Scientist: An arginine stands out on one helix of this target, beside a patch of nonpolar side chains. The protein is an SGNH hydrolase-type esterase domain-containing protein from Actinomycetes.

The target sequence is: MKTIVLFGDSMLGRFTKSRIDHLEGETVTGAVVINCAAGGWTSRDGARRAEAVARIAPDVVVLSFGANDCAPERLVDLDSFGAYLRAIAGAFPRATVLGFLPPSVVEQDGVGPRGRTNAVLASYRDVLRDIVSADRAVETDAVLAPLAASGVPTHVDGIHLTDEAYRLVITALAELVNAS

The starting minibinder, 73 residues long, is: SDDDDELEELVERMLEEFEERLSKSKDPPKNELSAFKKLRDLAMKEIDDGDEDGADIYIGLMPKFIEDYRAAQ

Computed backbone of the complex, before any changes:
Amino acid sequence: MKTIVLFGDSMLGRFTKSRIDHLEGETVTGAVVINCAAGGWTSRDGARRAEAVARIAPDVVVLSFGANDCAPERLVDLDSFGAYLRAIAGAFPRATVLGFLPPSVVEQDGVGPRGRTNAVLASYRDVLRDIVSADRAVETDAVLAPLAASGVPTHVDGIHLTDEAYRLVITALAELVNAS
Amino acid sequence: SDDDDELEELVERMLEEFEERLSKSKDPPKNELSAFKKLRDLAMKEIDDGDEDGADIYIGLMPKFIEDYRAAQ
């Protein structure tokens, strides 16, 4: 049985009980998920809390930051973002560290919710991917592309994911947990 | 100290509340109780060590865990 910690912003904070049950149910060894994520957090919030969260001693920690860090009203510049993520990942030296990459947002006239742009968000996504390594990152945009192409909504409000989108990305996350 | 006693009592009350919810559940998940007891033990350790910031993190996680369990009821 694995202890899995979710540590991030609303992308993980919205893992409600049914989504937690889905992840636990697809983990072959059995799992218990402890959700340490919260809406509105940036990597600065994560870095401040990482050592205390690491005392849980999880087998797997799933990180997702960047969706707020890239937003103008909560901006953490890219260099600081990288430094905070390295501190966060470094707090878990005995855990498998996975990345739940922040999905692209829905843009209207080149601008997404709260002034986010996909051009800027992509840079933050790249930093997280590099820190966890590509084979430990859930490529959320790629996972969701077939659903989006079929015309099924992937977002509820231009940033947060629908139930259908979560089912796909959680299956992909479980595959990485099982490979770890 | 009196502050430590109050925090320890709060932590134990949250465990009792979660155990009560599980006793009323038709299909209680067994792994959640083990995880919640781990959070209780970590909170107690931080209180004993005098680490208020550490204790506050775990004391905050316990009600969130209860809320996340709510949908399984």

How do they meet?

Colleague: The structures and binding effects here are all computed predictions, with none measured. That arginine is the target's R55, and it forms a salt bridge with binder E46. The binder's second and third helices lie across target A52, R55 and I56, the strand carrying V32, I34 and N35, and the loop residues C36 and K17.

Scientist: What does D68→I do in the binder's third helix? The aspartate only grazes target F15, K17, I20 and N35.

Colleague: The variant is a poorer predicted binder than the start, which remains the running best. It has no reliable placement on the target. A polar side chain may suit this partly polar edge better.

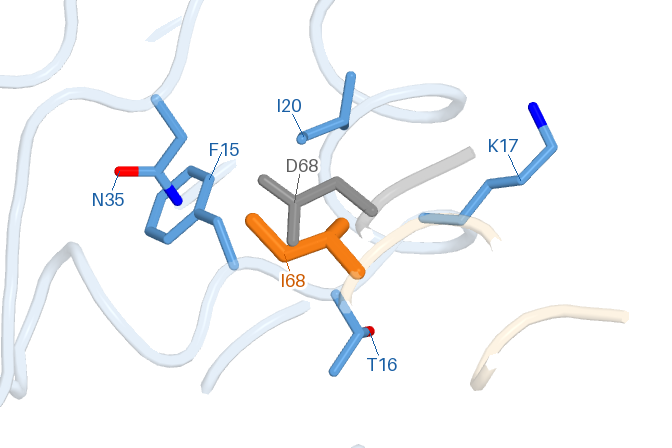
Binder D68→I near target F15, T16, K17, I20 and N35, with the old side chain gray, the new one orange and target residues blue. In every panel, a dashed line is a polar contact in that particular model; the description keeps to bonds found in a majority of the models.

Scientist: And G54→S, in the same helix? The glycine hardly reaches target R55.

Colleague: The modelled interface improves greatly, and this becomes the running best. S54 hydrogen-bonds to R55, and binder D68 now rests against target K17. The small hydroxyl probably gives the arginine a partner while needing little room.

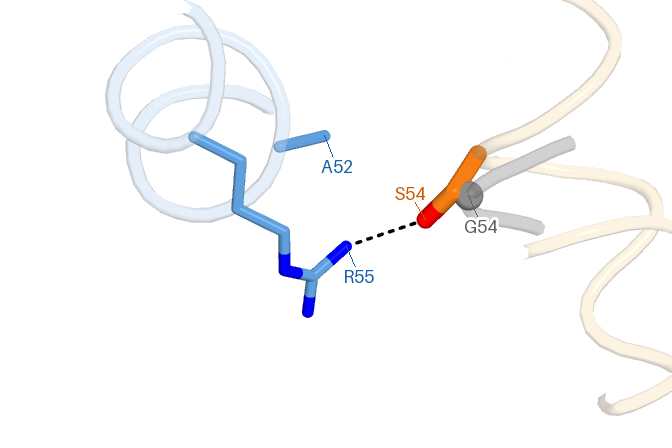
Binder G54→S beside target A52 and R55.

Scientist: With S54 in place and binder D68 against target K17, how does D68→I fare?

Colleague: It is predicted to impair binding severely, so D68 stays. Isoleucine still touches K17, while binder A35 loses target V32. A likely cost is the removal of a negative charge near the lysine.

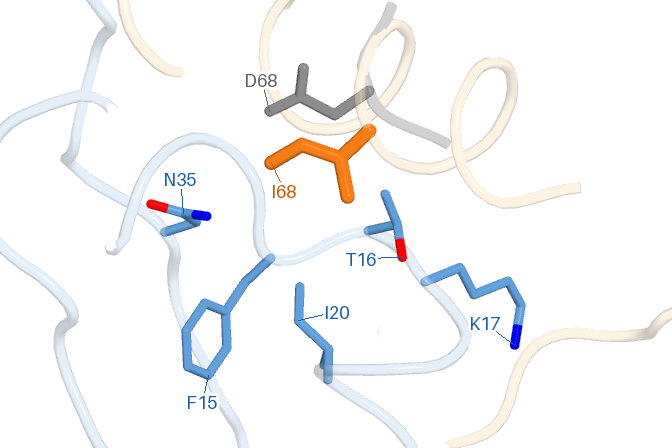
Binder D68→I near target F15, T16, K17, I20 and N35, with the old binder laid onto the new pose.

Scientist: What about M14→K in the binder's first helix? The methionine has no consistent target contact.

Colleague: The modelled interface deteriorates sharply. The lysine has no steady contact either. Binder I57 gains target A52, but binder A35 and D68 lose target V32 and K17, respectively. Direct contacts don't explain this, though the methionine may support the binder's own fold.

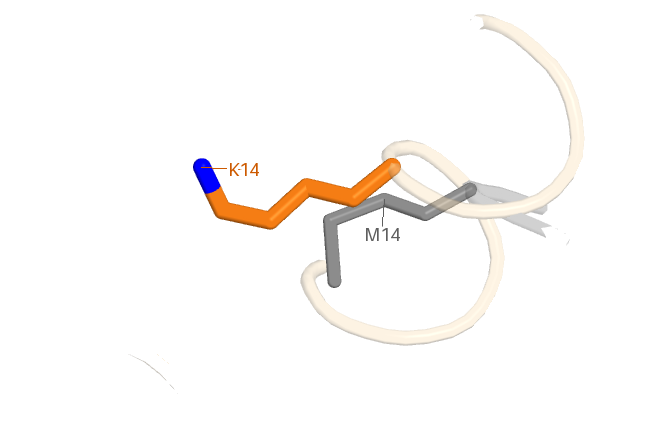
Binder M14→K, with no target residue close enough to draw.

Scientist: Binder Y58, in the third helix, lies against target A52 and hydrogen-bonds to its backbone. What happens with Y58→A?

Colleague: That gives a poorer predicted binder. Alanine makes no lasting contact, and the pose shifts. Binder N31 trades target M1 for packing and a hydrogen bond with target E24, and binder E32 moves away from E24. Binder K38 gains target I34, while binder A35 loses target V32. The ring seems to help seat the binder.

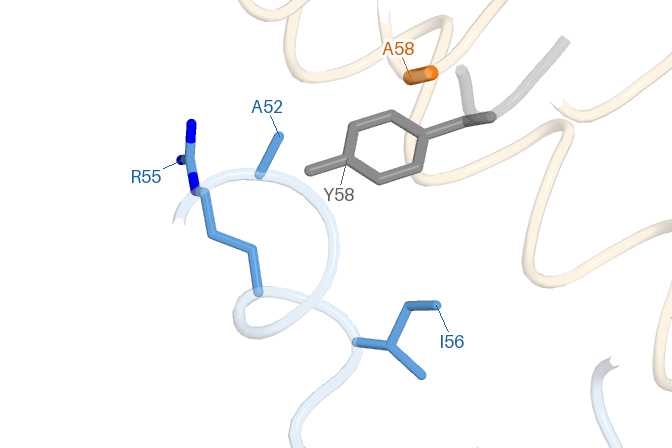
Binder Y58→A beside target A52, R55 and I56.

Scientist: One helical turn along, binder L61 sits against target C36. What comes of L61→E?

Colleague: Predicted binding is much impaired, and no dependable bound arrangement emerges. Putting a carboxylate where leucine packs probably costs it water without supplying a compensating partner.

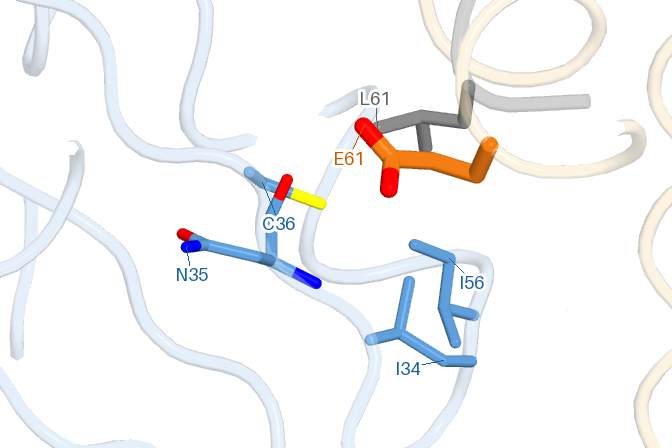
Binder L61→E near target I34, N35, C36 and I56.

Scientist: In the binder's second helix, A35 touches target V32. How does A35→Q do?

Colleague: It is a far poorer predicted binder, and its position on the target is uncertain. Glutamine may be too long or too polar for this close approach to the nonpolar strand.

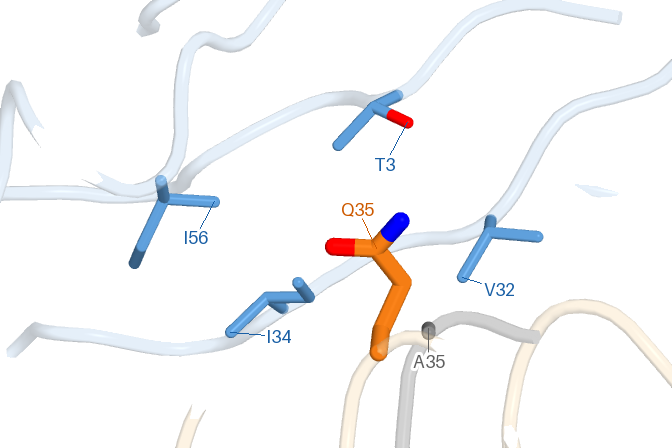
Binder A35→Q near target T3, V32, I34 and I56.

Scientist: Binder L42, also in the second helix, nestles against target R55 and I56. What does L42→W do?

Colleague: The modelled interface deteriorates badly, leaving no trustworthy pose. I suspect the indole is too large for the space that leucine fills.

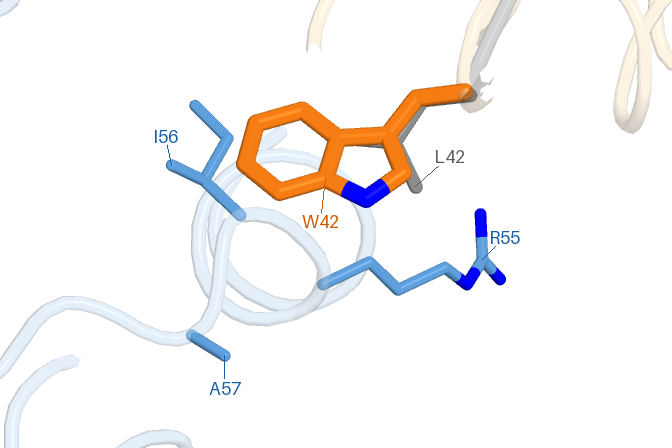
Binder L42→W near target R55, I56 and A57, with the variant laid onto the earlier design's pose.

Scientist: And S54→Q, replacing the serine that hydrogen-bonds to target R55?

Colleague: This substitution is predicted to impair binding heavily, so the running best still carries only G54→S. The variant cannot be placed with confidence. Glutamine can also form hydrogen bonds, which suggests that its extra length is the problem.

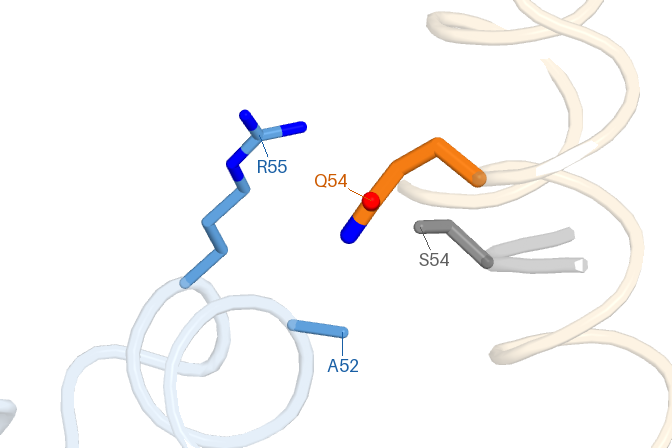
Binder S54→Q beside target A52 and R55.

Scientist: What about Y58→F? The tyrosine has both its packing on target A52 and its hydrogen bond to that backbone.

Colleague: The variant is a better predicted binder and becomes the running best. F58 contacts target A52 and I56. Binder K64 gains target N35, binder A71 gains target K17, and binder D68 moves from K17 to target I20. Taken with the alanine variant, this suggests that the ring matters and may settle better without its hydroxyl.

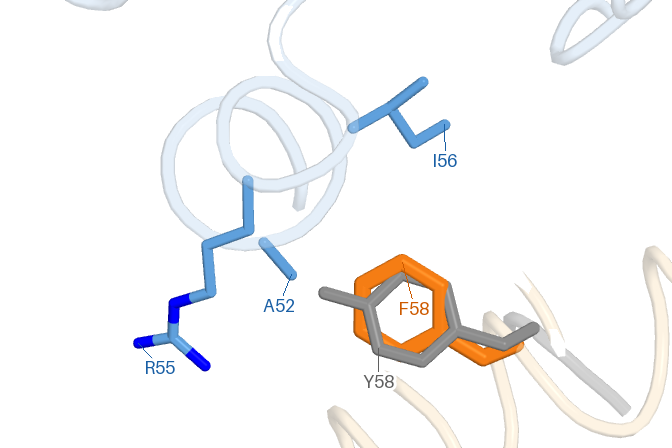
Binder Y58→F beside target A52, R55 and I56.

Scientist: With S54 and F58 carried forward, binder L61 still meets target C36. How does L61→H turn out?

Colleague: There is a large deterioration in the modelled interface, with no clear docking position. Histidine, like glutamate, is more polar than leucine and differently shaped, so this spot appears to prefer an aliphatic side chain.

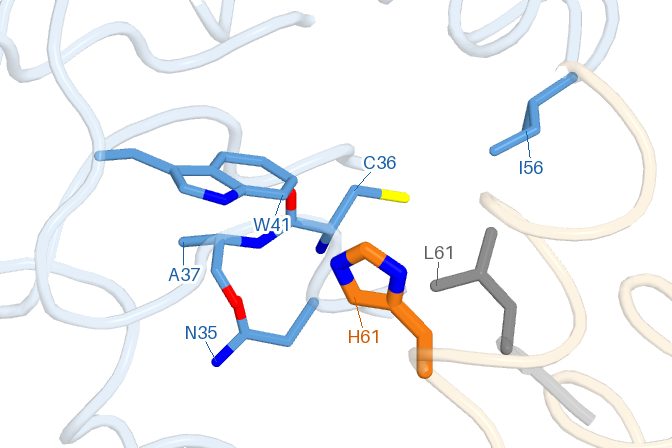
Binder L61→H near target N35, C36, A37, W41 and I56.

Scientist: In this running best, binder S54 only brushes target A52 and R55. What does S54→E give?

Colleague: A much poorer predicted binder. Glutamate also just skims those residues and forms no salt bridge with R55, although binder I57 gains target A52. An opposite charge apparently offers little if the side chain doesn't fit the local geometry.

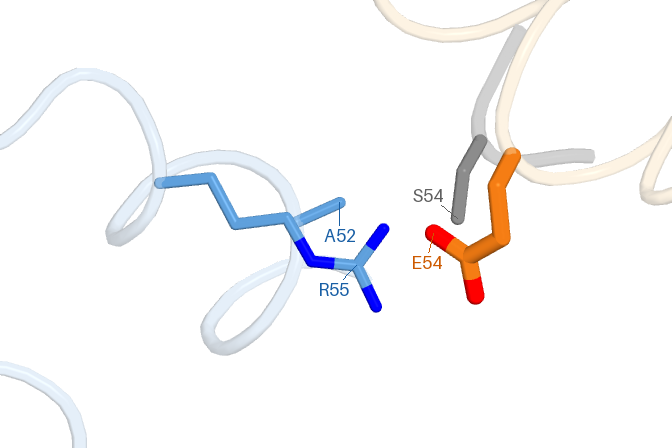
Binder S54→E beside target A52 and R55.

Scientist: What of L42→G, removing the side chain that lies against target R55 and I56?

Colleague: It is predicted to impair binding greatly, and the pose becomes unreliable. Glycine probably gives up the nonpolar packing and may also loosen the helix.

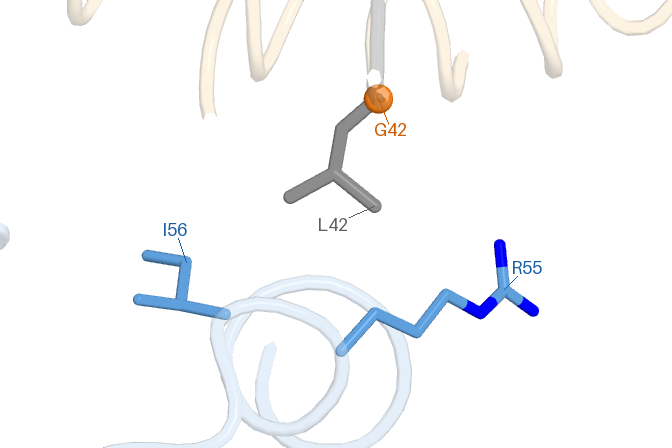
Binder L42→G near target R55 and I56, with the variant laid onto the earlier design's pose.

Scientist: And L42→W now that F58 is present, with the leucine still on target R55 and I56?

Colleague: Again the variant is a far poorer predicted binder with no settled placement. The change at binder position 58 doesn't seem to make room for tryptophan.

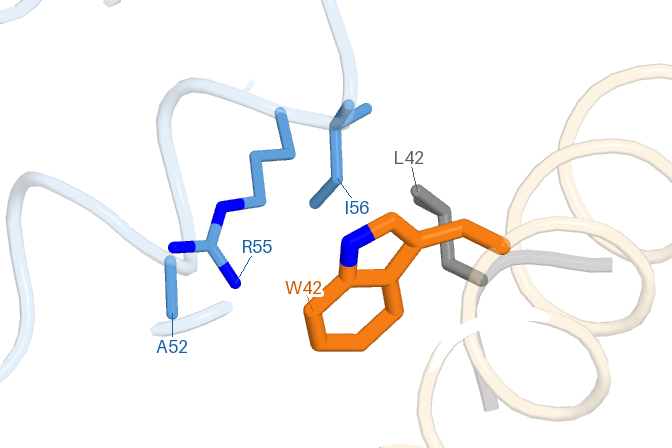
Binder L42→W near target A52, R55 and I56, with the variant laid onto the earlier design's pose.

Scientist: Binder E46, in the second helix, makes the salt bridge with target R55. What follows from E46→V?

Colleague: The modelled interface deteriorates steeply, and the binder's position is left in doubt. Valine cannot pair with arginine and is less at home in a helix, so either effect could contribute.

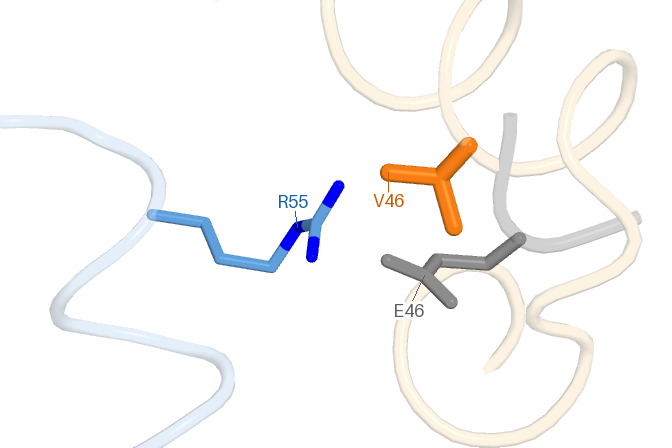
Binder E46→V beside target R55.

Scientist: How about S54→W, where serine lightly touches target A52 and R55?

Colleague: Predicted binding is severely impaired, with no convincing pose. Glutamine, glutamate and tryptophan differ in chemistry but are all larger than serine, which points to limited space.

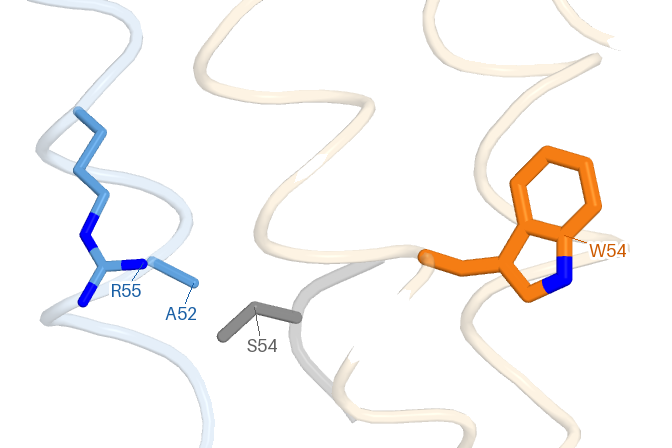
Binder S54→W near target A52 and R55, with the variant laid onto the earlier design's pose.

Scientist: What does L42→E do to the leucine's seat on target R55 and I56?

Colleague: It makes a much poorer predicted binder, so L42 stays. No reliable complex emerges. Despite the arginine's charge, this position probably needs to cover nonpolar surface, including I56.

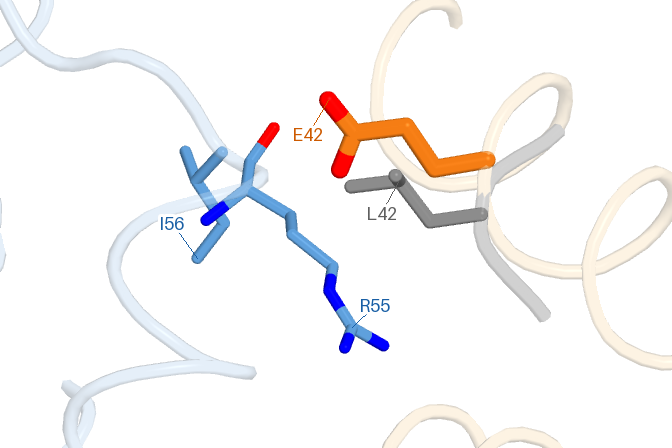
Binder L42→E near target R55 and I56, with the variant laid onto the earlier design's pose.

Scientist: Binder N31, in the second helix, makes only glancing contact with target M1 and V32. What happens with N31→A?

Colleague: The modelled interface improves, and the variant becomes the running best. A31 rests on target M1, although binder A35 loses target V32. A small nonpolar side chain may suit the methionine better, and alanine also favors a helix.

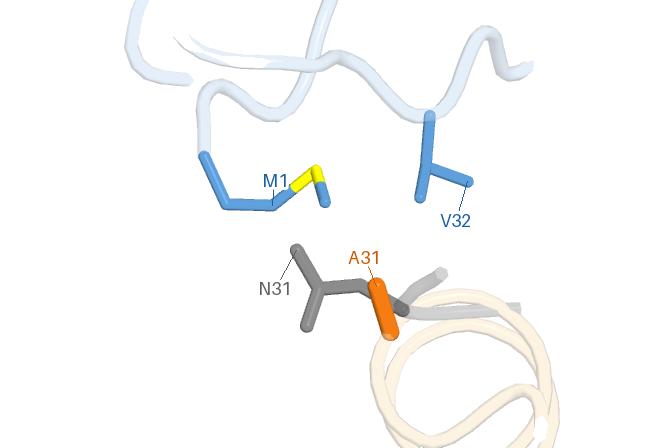
Binder N31→A beside target M1 and V32.

Scientist: Which design is best overall?

Colleague: The one carrying N31→A, G54→S and Y58→F. It is a far better predicted binder than the start, and its interface is modelled with confidence.

Its sequence is: SDDDDELEELVERMLEEFEERLSKSKDPPKAELSAFKKLRDLAMKEIDDGDEDSADIFIGLMPKFIEDYRAAQ

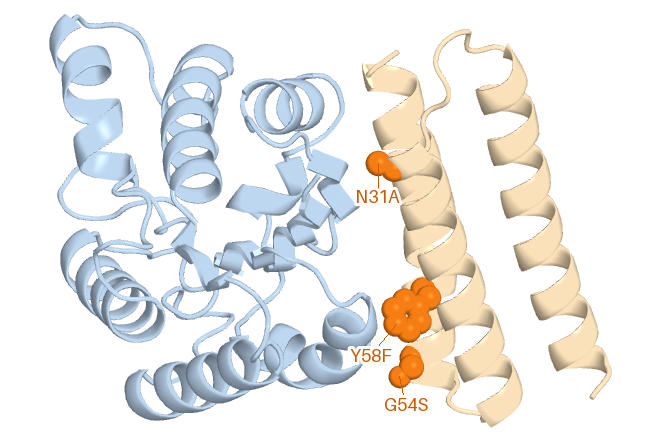
The whole final complex, with the target pale blue, the binder pale orange and the side chains from N31→A, G54→S and Y58→F as orange spheres.

Scientist: So what does this target want from a binder?

Colleague: The predictions favor a closely fitted nonpolar center. That means binder L42 against target R55 and I56, the aromatic ring of binder F58 against target A52 and I56, and binder L61 against target C36. They also favor polar partners for R55: a salt bridge from binder E46 and a hydrogen bond from the small S54, both present in the final model.

Toward the edges, they favor alanine at binder positions 31 and 35, and aspartate over isoleucine at 68. Binder K38 hydrogen-bonds to the backbone of target I56, and binder F65 covers target V32 and I34, though no variant tests either.

The predictions argue against large side chains at binder position 54, glutamine at 35, polar replacements at 61, and tryptophan, glycine or glutamate at 42. They also disfavor losing the ring at 58, exchanging the acid at 46 for valine, or putting lysine at 14, even though that position lies away from the target.